# Mutational analysis of a minibinder against a zinc-binding protein

The target was a zinc-binding protein from an Armatimonadota bacterium.

Target sequence: MASESWQGDFKVAVLPCNGIGRLSSTICRQASLWLAKLRAGQVVMLSACALAVKEEDEMALFERHPLFIMDACHPHCASVLAKELGKEPAASLYVPDVAGEVKIPLAGEKRRGLRKRGMELTEVVAEKAAAEVDRILADEMLSTL

Starting binder sequence: GIIKNVNSKPVRIVLRQFAAELYSIKYGIEDDDDEEIDADKIIDEFIKDPEGLKLMEELFDLSKNMFKSNFYFNF

All structures and effects on binding described here were predicted by computation, and none was measured.

## Trial 1

The binder mutations p.Asn5Tyr + p.Ala20Pro were predicted to be tolerated. In a loop where Asn5 had made no stable contact, tyrosine reached target Val53. Proline, in the binder's first helix, lay against target Gly21 and Arg22 as alanine had. With no net gain, the starting design remained the running best.

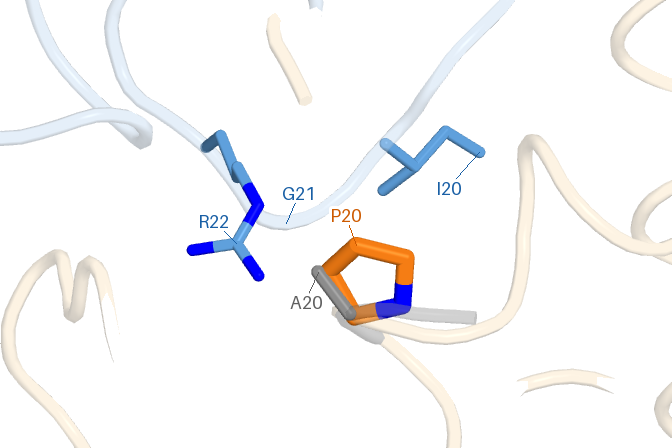
Binder mutation p.Ala20Pro beside target Ile20, Gly21 and Arg22, with the old side chain in gray, the new one in orange and target residues in blue. Only one of the repeated predictions is pictured each time, with dashes for its possible hydrogen bonds; only those that persist from model to model count as bonds in the text.

## Trial 2

With p.Leu59Arg + p.Phe60Met, both in the third helix, computed binding went down. Leu59 had grazed target Ile20, whereas arginine found no lasting partner. Phe60 had covered target Cys49 and Val53, but methionine retained only Cys49. Binder Phe18 also lost its packing on target Ile20. Poorer coverage of these nonpolar residues was a plausible cause, and the pair was discarded.

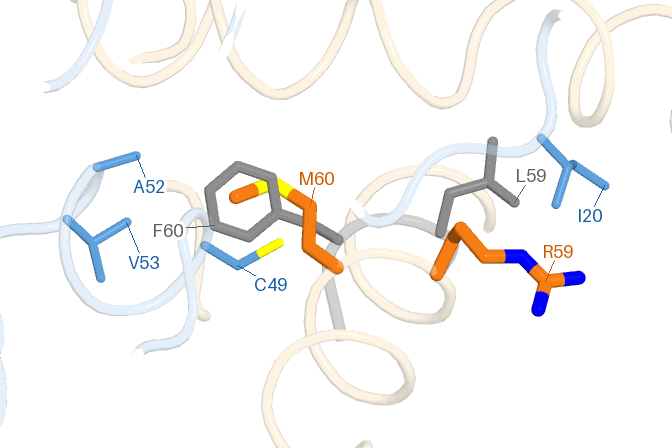
Binder mutations p.Leu59Arg + p.Phe60Met near target Ile20, Cys49, Ala52 and Val53.

## Trial 3

The pair p.Lys9Arg + p.Lys64His was computed to be favorable. In the first helix, arginine preserved the lysine's packing and salt bridge with target Glu84. In the third, His64 gave up a salt bridge to target Glu55 but stayed against Cys49, and it packed on and hydrogen-bonded to Ser47. The compact, polar ring may have suited this site better than flexible lysine, although its effect was not isolated. Both mutations entered the running best.

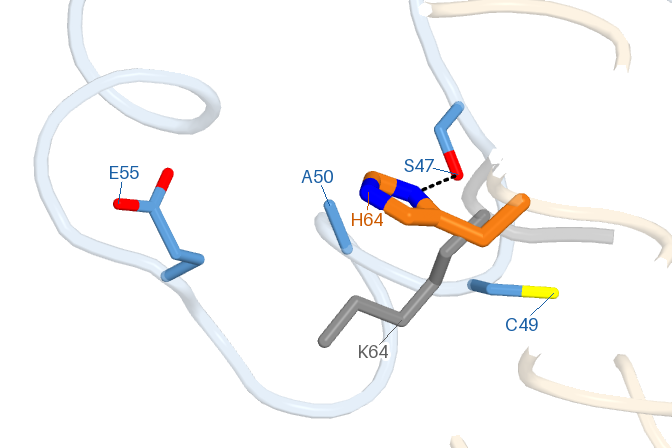
Binder mutation p.Lys64His with target Ser47, Cys49, Ala50 and Glu55.

## Trial 4

Predicted affinity was essentially unchanged by p.Ile2Leu + p.Ala20Gly. Near the binder's N terminus, Ile2 had rested on target Cys49, which leucine only brushed. Glycine gave up alanine's packing on target Gly21 and Arg22. Neither contact therefore seemed essential, and the running best was retained.

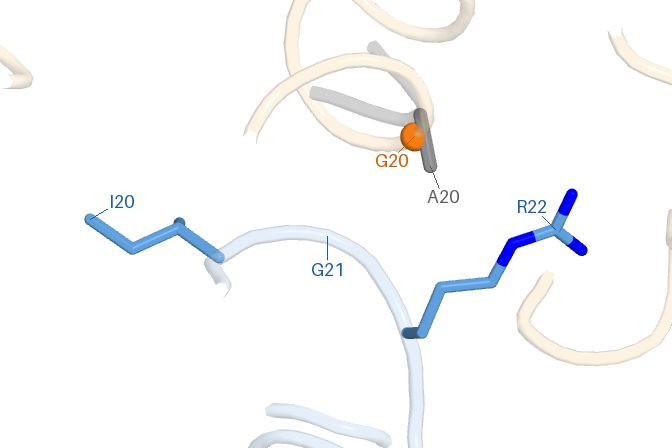
Binder mutation p.Ala20Gly beside target Ile20, Gly21 and Arg22.

## Trial 5

Predicted affinity decreased with p.Ile37Leu + p.Leu62Glu. Loop residue 37 made only glancing contact with target Arg22 in either form. In the third helix, glutamate lost Leu62's faint contact with target Ile20, and binder His64 no longer packed on target Ser47. A charge near a hydrophobic residue may have been unwelcome, but such small contact changes explained little. The pair was dropped.

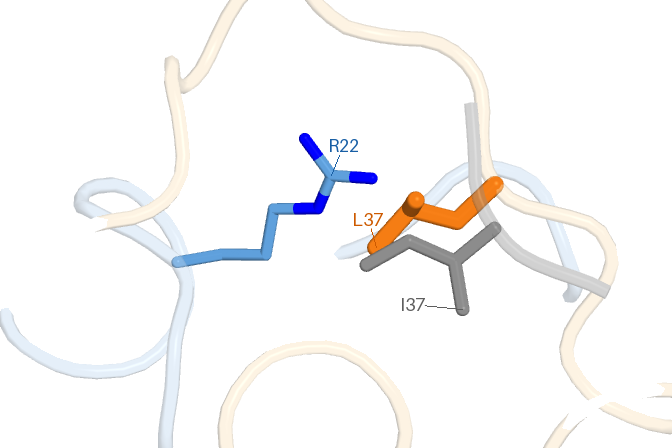
Binder mutation p.Ile37Leu near target Arg22.

## Trial 6

The combination p.Phe18Gln + p.Asn74Gln was predicted to be damaging. Phe18, in the first helix, had packed on target Gly19 and Ile20. Glutamine hydrogen-bonded to the backbone of target Asn18 and Ile20 but ceased to pack on Ile20. In the fourth helix, Gln74 lost the asparagine's contact with target Gly113. The new hydrogen bonds perhaps failed to repay the loss of nonpolar burial, and neither mutation was kept.

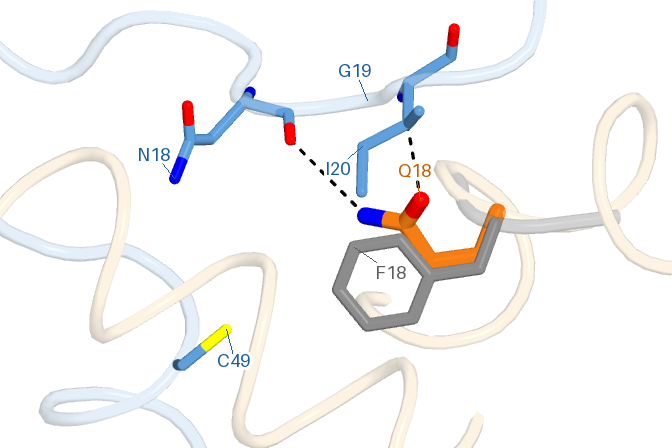
Binder mutation p.Phe18Gln with target Asn18, Gly19, Ile20 and Cys49.

## Trial 7

Computed binding went down with p.Glu21Asn + p.Phe75Tyr. In the first helix, Glu21 had formed salt bridges with target Arg111 and Arg112, which neutral asparagine exchanged for hydrogen bonds to the target backbone at Ile20 and Gly21. The binder's terminal residue also moved, from target Thr26 and Arg111 to Ala36 and Ala40. Either the lost pairing with the arginines or this displacement could have been responsible. The running best stood.

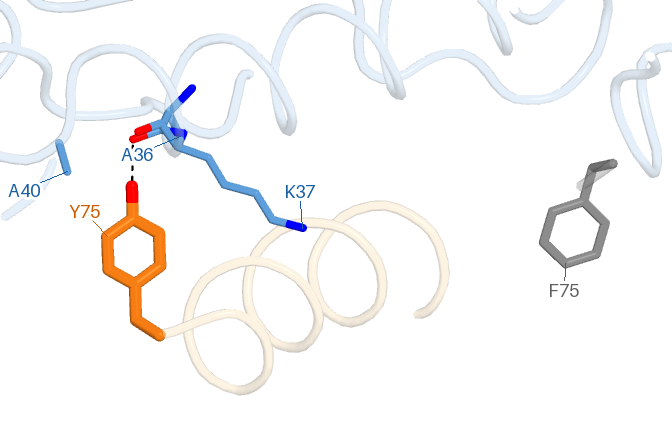
Binder mutation p.Phe75Tyr near target Ala36, Lys37 and Ala40, with the old binder superimposed on the new pose.

## Trial 8

The mutations p.Ile2Pro + p.Phe67Ala were predicted to be tolerated. Proline lost the packing of Ile2 on target Cys49. In the third helix, Phe67 had lain against target Pro16, Asn18 and Arg29, whereas alanine met only Ser47. The contacts did not explain why removing so large a ring cost so little. The pair was not carried forward.

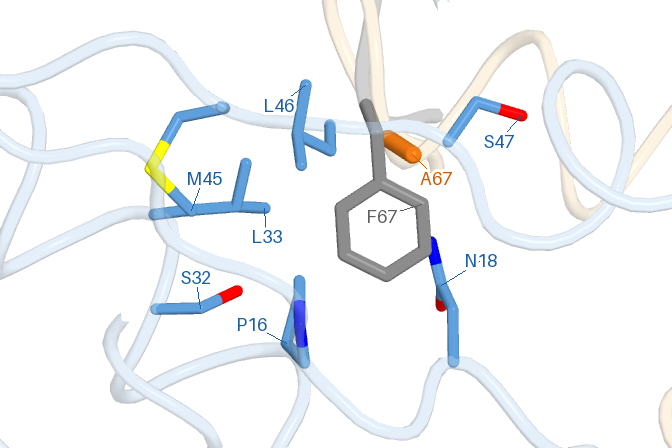
Binder mutation p.Phe67Ala amid target Pro16, Asn18, Leu33, Met45 and Ser47.

## Trial 9

Computed binding held level with p.Glu30Asp + p.Glu35Val, both in the binder's acidic loop. Aspartate maintained the salt bridge to target Arg111 and added one to Arg112. Residue 35 hydrogen-bonded to target Arg22 through its own backbone, which probably explained why valine could stand in for glutamate. The running best was unchanged.

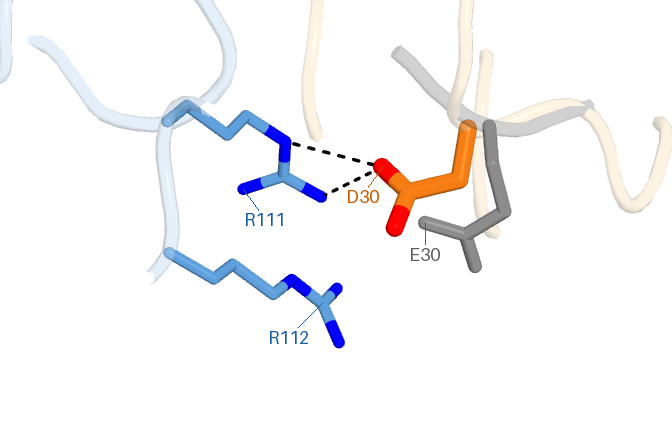
Binder mutation p.Glu30Asp with target Arg111 and Arg112.

## Trial 10

The third-helix pair p.Phe60Ile + p.His64Tyr was computed to be unfavorable. Isoleucine lost the phenylalanine's contact with target Val53 and only skimmed Cys49. Tyrosine still lay against target Ser47, but without histidine's hydrogen bond or its packing on Cys49. As in trial 2, replacing Phe60 accompanied a decline, suggesting that its broad ring suited this patch, although a second mutation was present each time. Both residues were left as they had been.

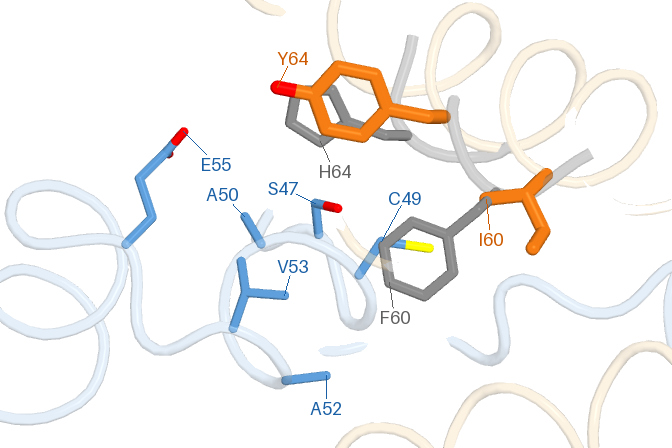
Binder mutations p.Phe60Ile + p.His64Tyr with target Ser47, Cys49 and Val53.

## Trial 11

For p.Gln17Leu + p.Phe67Trp, predicted affinity decreased. Gln17, in the first helix, had packed on target Cys17, Asn18 and Cys77 and hydrogen-bonded to the Asn18 backbone. Branched leucine retained only Cys77. Tryptophan kept the contacts of Phe67 and spread to target Leu33, Met45, Leu46 and Ser47. This larger footprint may have failed to offset the losses at position 17, or may itself have crowded the interface. The pair was set aside.

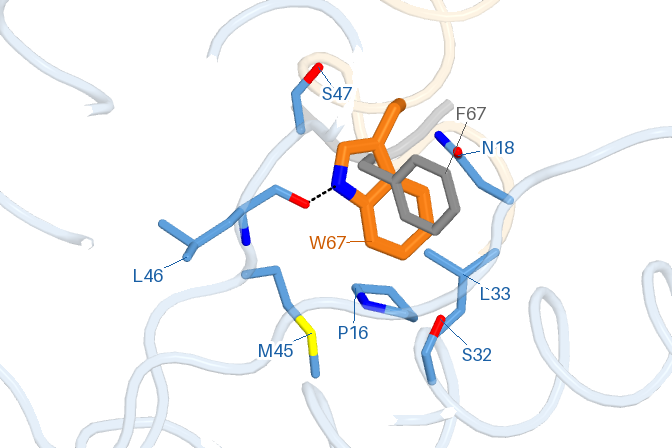
Binder mutation p.Phe67Trp amid target Pro16, Asn18, Leu33, Met45, Leu46 and Ser47.

## Trial 12

The loop mutations p.Glu30Asp + p.Asp33Thr were computed to be neutral. This time Asp30 formed no salt bridge and only approached target Arg111. Threonine lost the packing of Asp33 on target Arg22 and Leu23 and its hydrogen bond to Leu23, but kept the main-chain bond to Arg22. These loop side chains thus appeared to matter little, and the running best stayed.

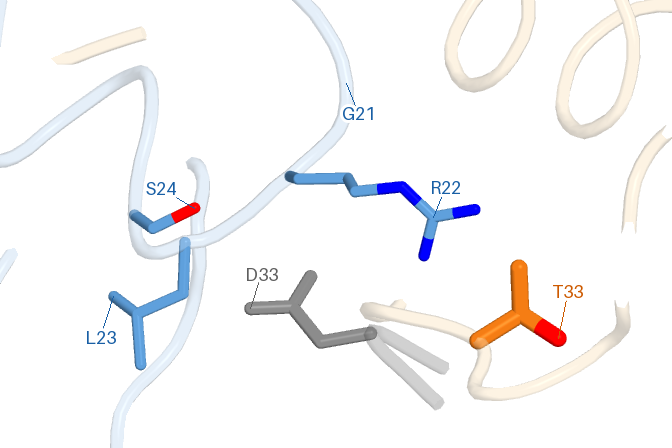
Binder mutation p.Asp33Thr beside target Gly21, Arg22, Leu23 and Ser24.

## Trial 13

The first-helix pair p.Gln17Met + p.Phe18Met was predicted to be advantageous. Met17 lacked glutamine's hydrogen bonds, but preserved the packing on target Cys17, Asn18 and Cys77 and extended it to Ala48 and Ala78. A long, unbranched, nonpolar chain seemed to fill this site as leucine had not. Met18 touched the target only lightly where Phe18 had packed on Gly19 and Ile20, so position 17 was the likelier, though unproven, source of the gain. This design became the running best.

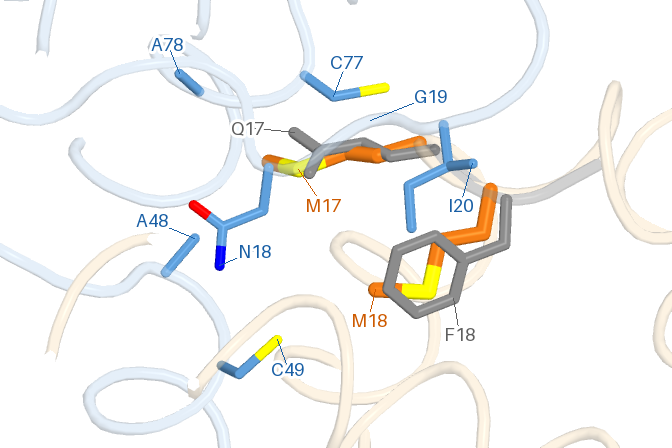
Binder mutations p.Gln17Met + p.Phe18Met with target Asn18, Ile20, Ala48, Cys77 and Ala78.

## Trial 14

Predicted affinity increased with p.Met18Leu + p.Asp31Val. Leucine restored the packing on target Gly19 and Ile20 that methionine had loosened. In the loop, where Asp31 had lacked a stable partner, valine brushed target Gly21 and Arg22. Nearby, binder Asp32 gained a main-chain hydrogen bond to target Arg22, and binder Asp33 settled against target Ser24. Better nonpolar contact, a better-seated loop or both may have helped, and both mutations joined the running best.

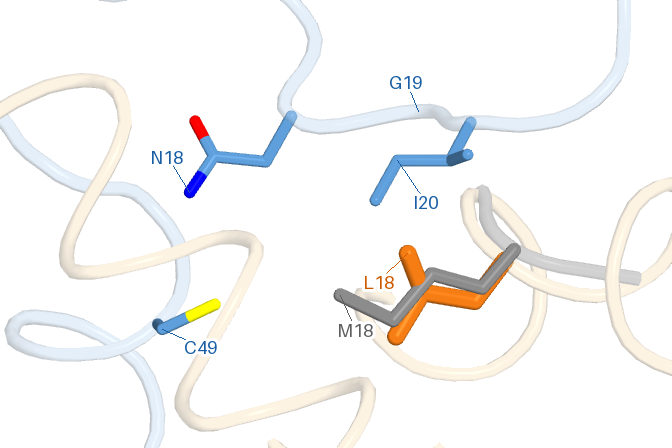
Binder mutation p.Met18Leu with target Asn18, Gly19, Ile20 and Cys49.

## Trial 15

The first-helix mutations p.Ala20Pro + p.Glu21His left computed binding about where it had been. Proline again reproduced alanine's contacts with target Gly21 and Arg22. Histidine kept the interactions of Glu21 with target Ile20 and replaced the salt bridges to Arg111 and Arg112 with a hydrogen bond to Arg111. Unlike asparagine in trial 7, it still engaged an arginine, so a negative charge appeared dispensable here. The pair was not adopted.

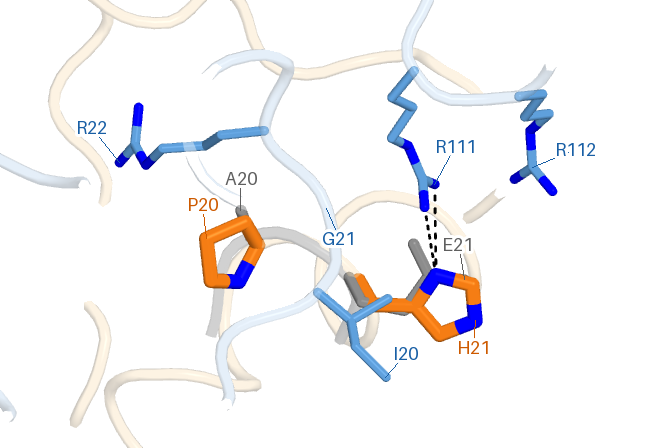
Binder mutations p.Ala20Pro + p.Glu21His with target Ile20, Gly21, Arg22, Arg111 and Arg112.

## Trial 16

The pair p.Ser24Tyr + p.Glu35Asp was predicted to be tolerated. Despite its bulk, tyrosine in the first helix only grazed target Arg111, as serine had. Asp35 preserved the loop's main-chain hydrogen bond to target Arg22, again suggesting indifference to the side chain. The running best was not displaced.

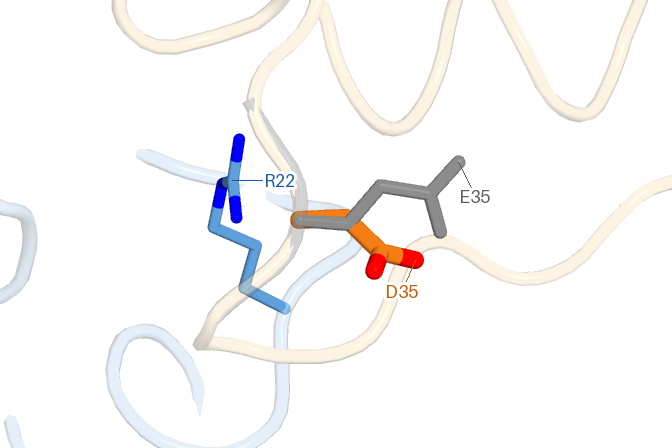
Binder mutation p.Glu35Asp near target Arg22.

## What the predictions favored

The best design overall came from trial 14 and carried p.Lys9Arg + p.Gln17Met + p.Phe18Leu + p.Asp31Val + p.Lys64His. Its predicted binding was far better than that of the starting design, and its interface was modelled with confidence.

Final binder sequence: GIIKNVNSRPVRIVLRMLAAELYSIKYGIEVDDDEEIDADKIIDEFIKDPEGLKLMEELFDLSHNMFKSNFYFNF

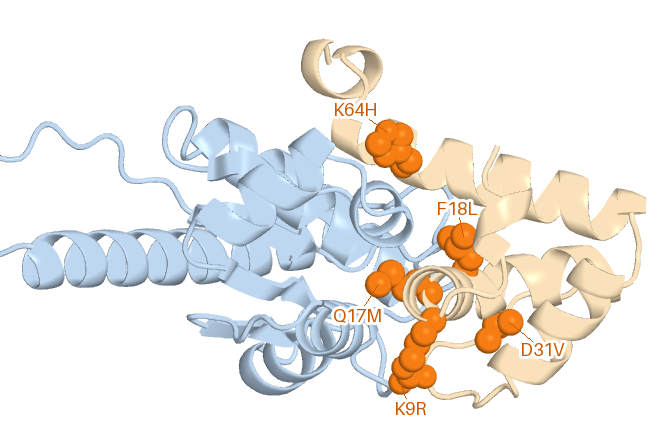
The final complex, with the target in pale blue, the binder in pale orange and side chains that differ from the start as orange spheres.

Because mutations were tested in pairs, preferences at single positions remained inferences. The predictions favored a nonpolar core on the binder's first helix, with methionine at 17 reaching target Ala48, Cys77 and Ala78, and leucine at 18 against target Gly19 and Ile20. Binder Pro10, Val11, Ile13 and Val14, never varied, covered the adjoining surface around target Ala52 and Leu81. On the third helix, the favored residues were phenylalanine at 60, spanning target Cys49 and Val53, and histidine at 64, hydrogen-bonded to target Ser47.

Around this core, the predictions favored a basic residue at binder position 9 opposite target Glu84, glutamate or histidine at 21 within reach of target Arg111, and a loop backbone bonded to target Arg22. Binder positions 2, 20, 24, 30, 33 and 35 accepted substitution, and 67 accepted alanine. The changes to avoid, judging by the pairs computed to be unfavorable, were polar or charged side chains at 18, 59 and 62 near target Ile20, leucine at 17, asparagine at 21, smaller side chains at 60, and bulkier rings at 64 and 67.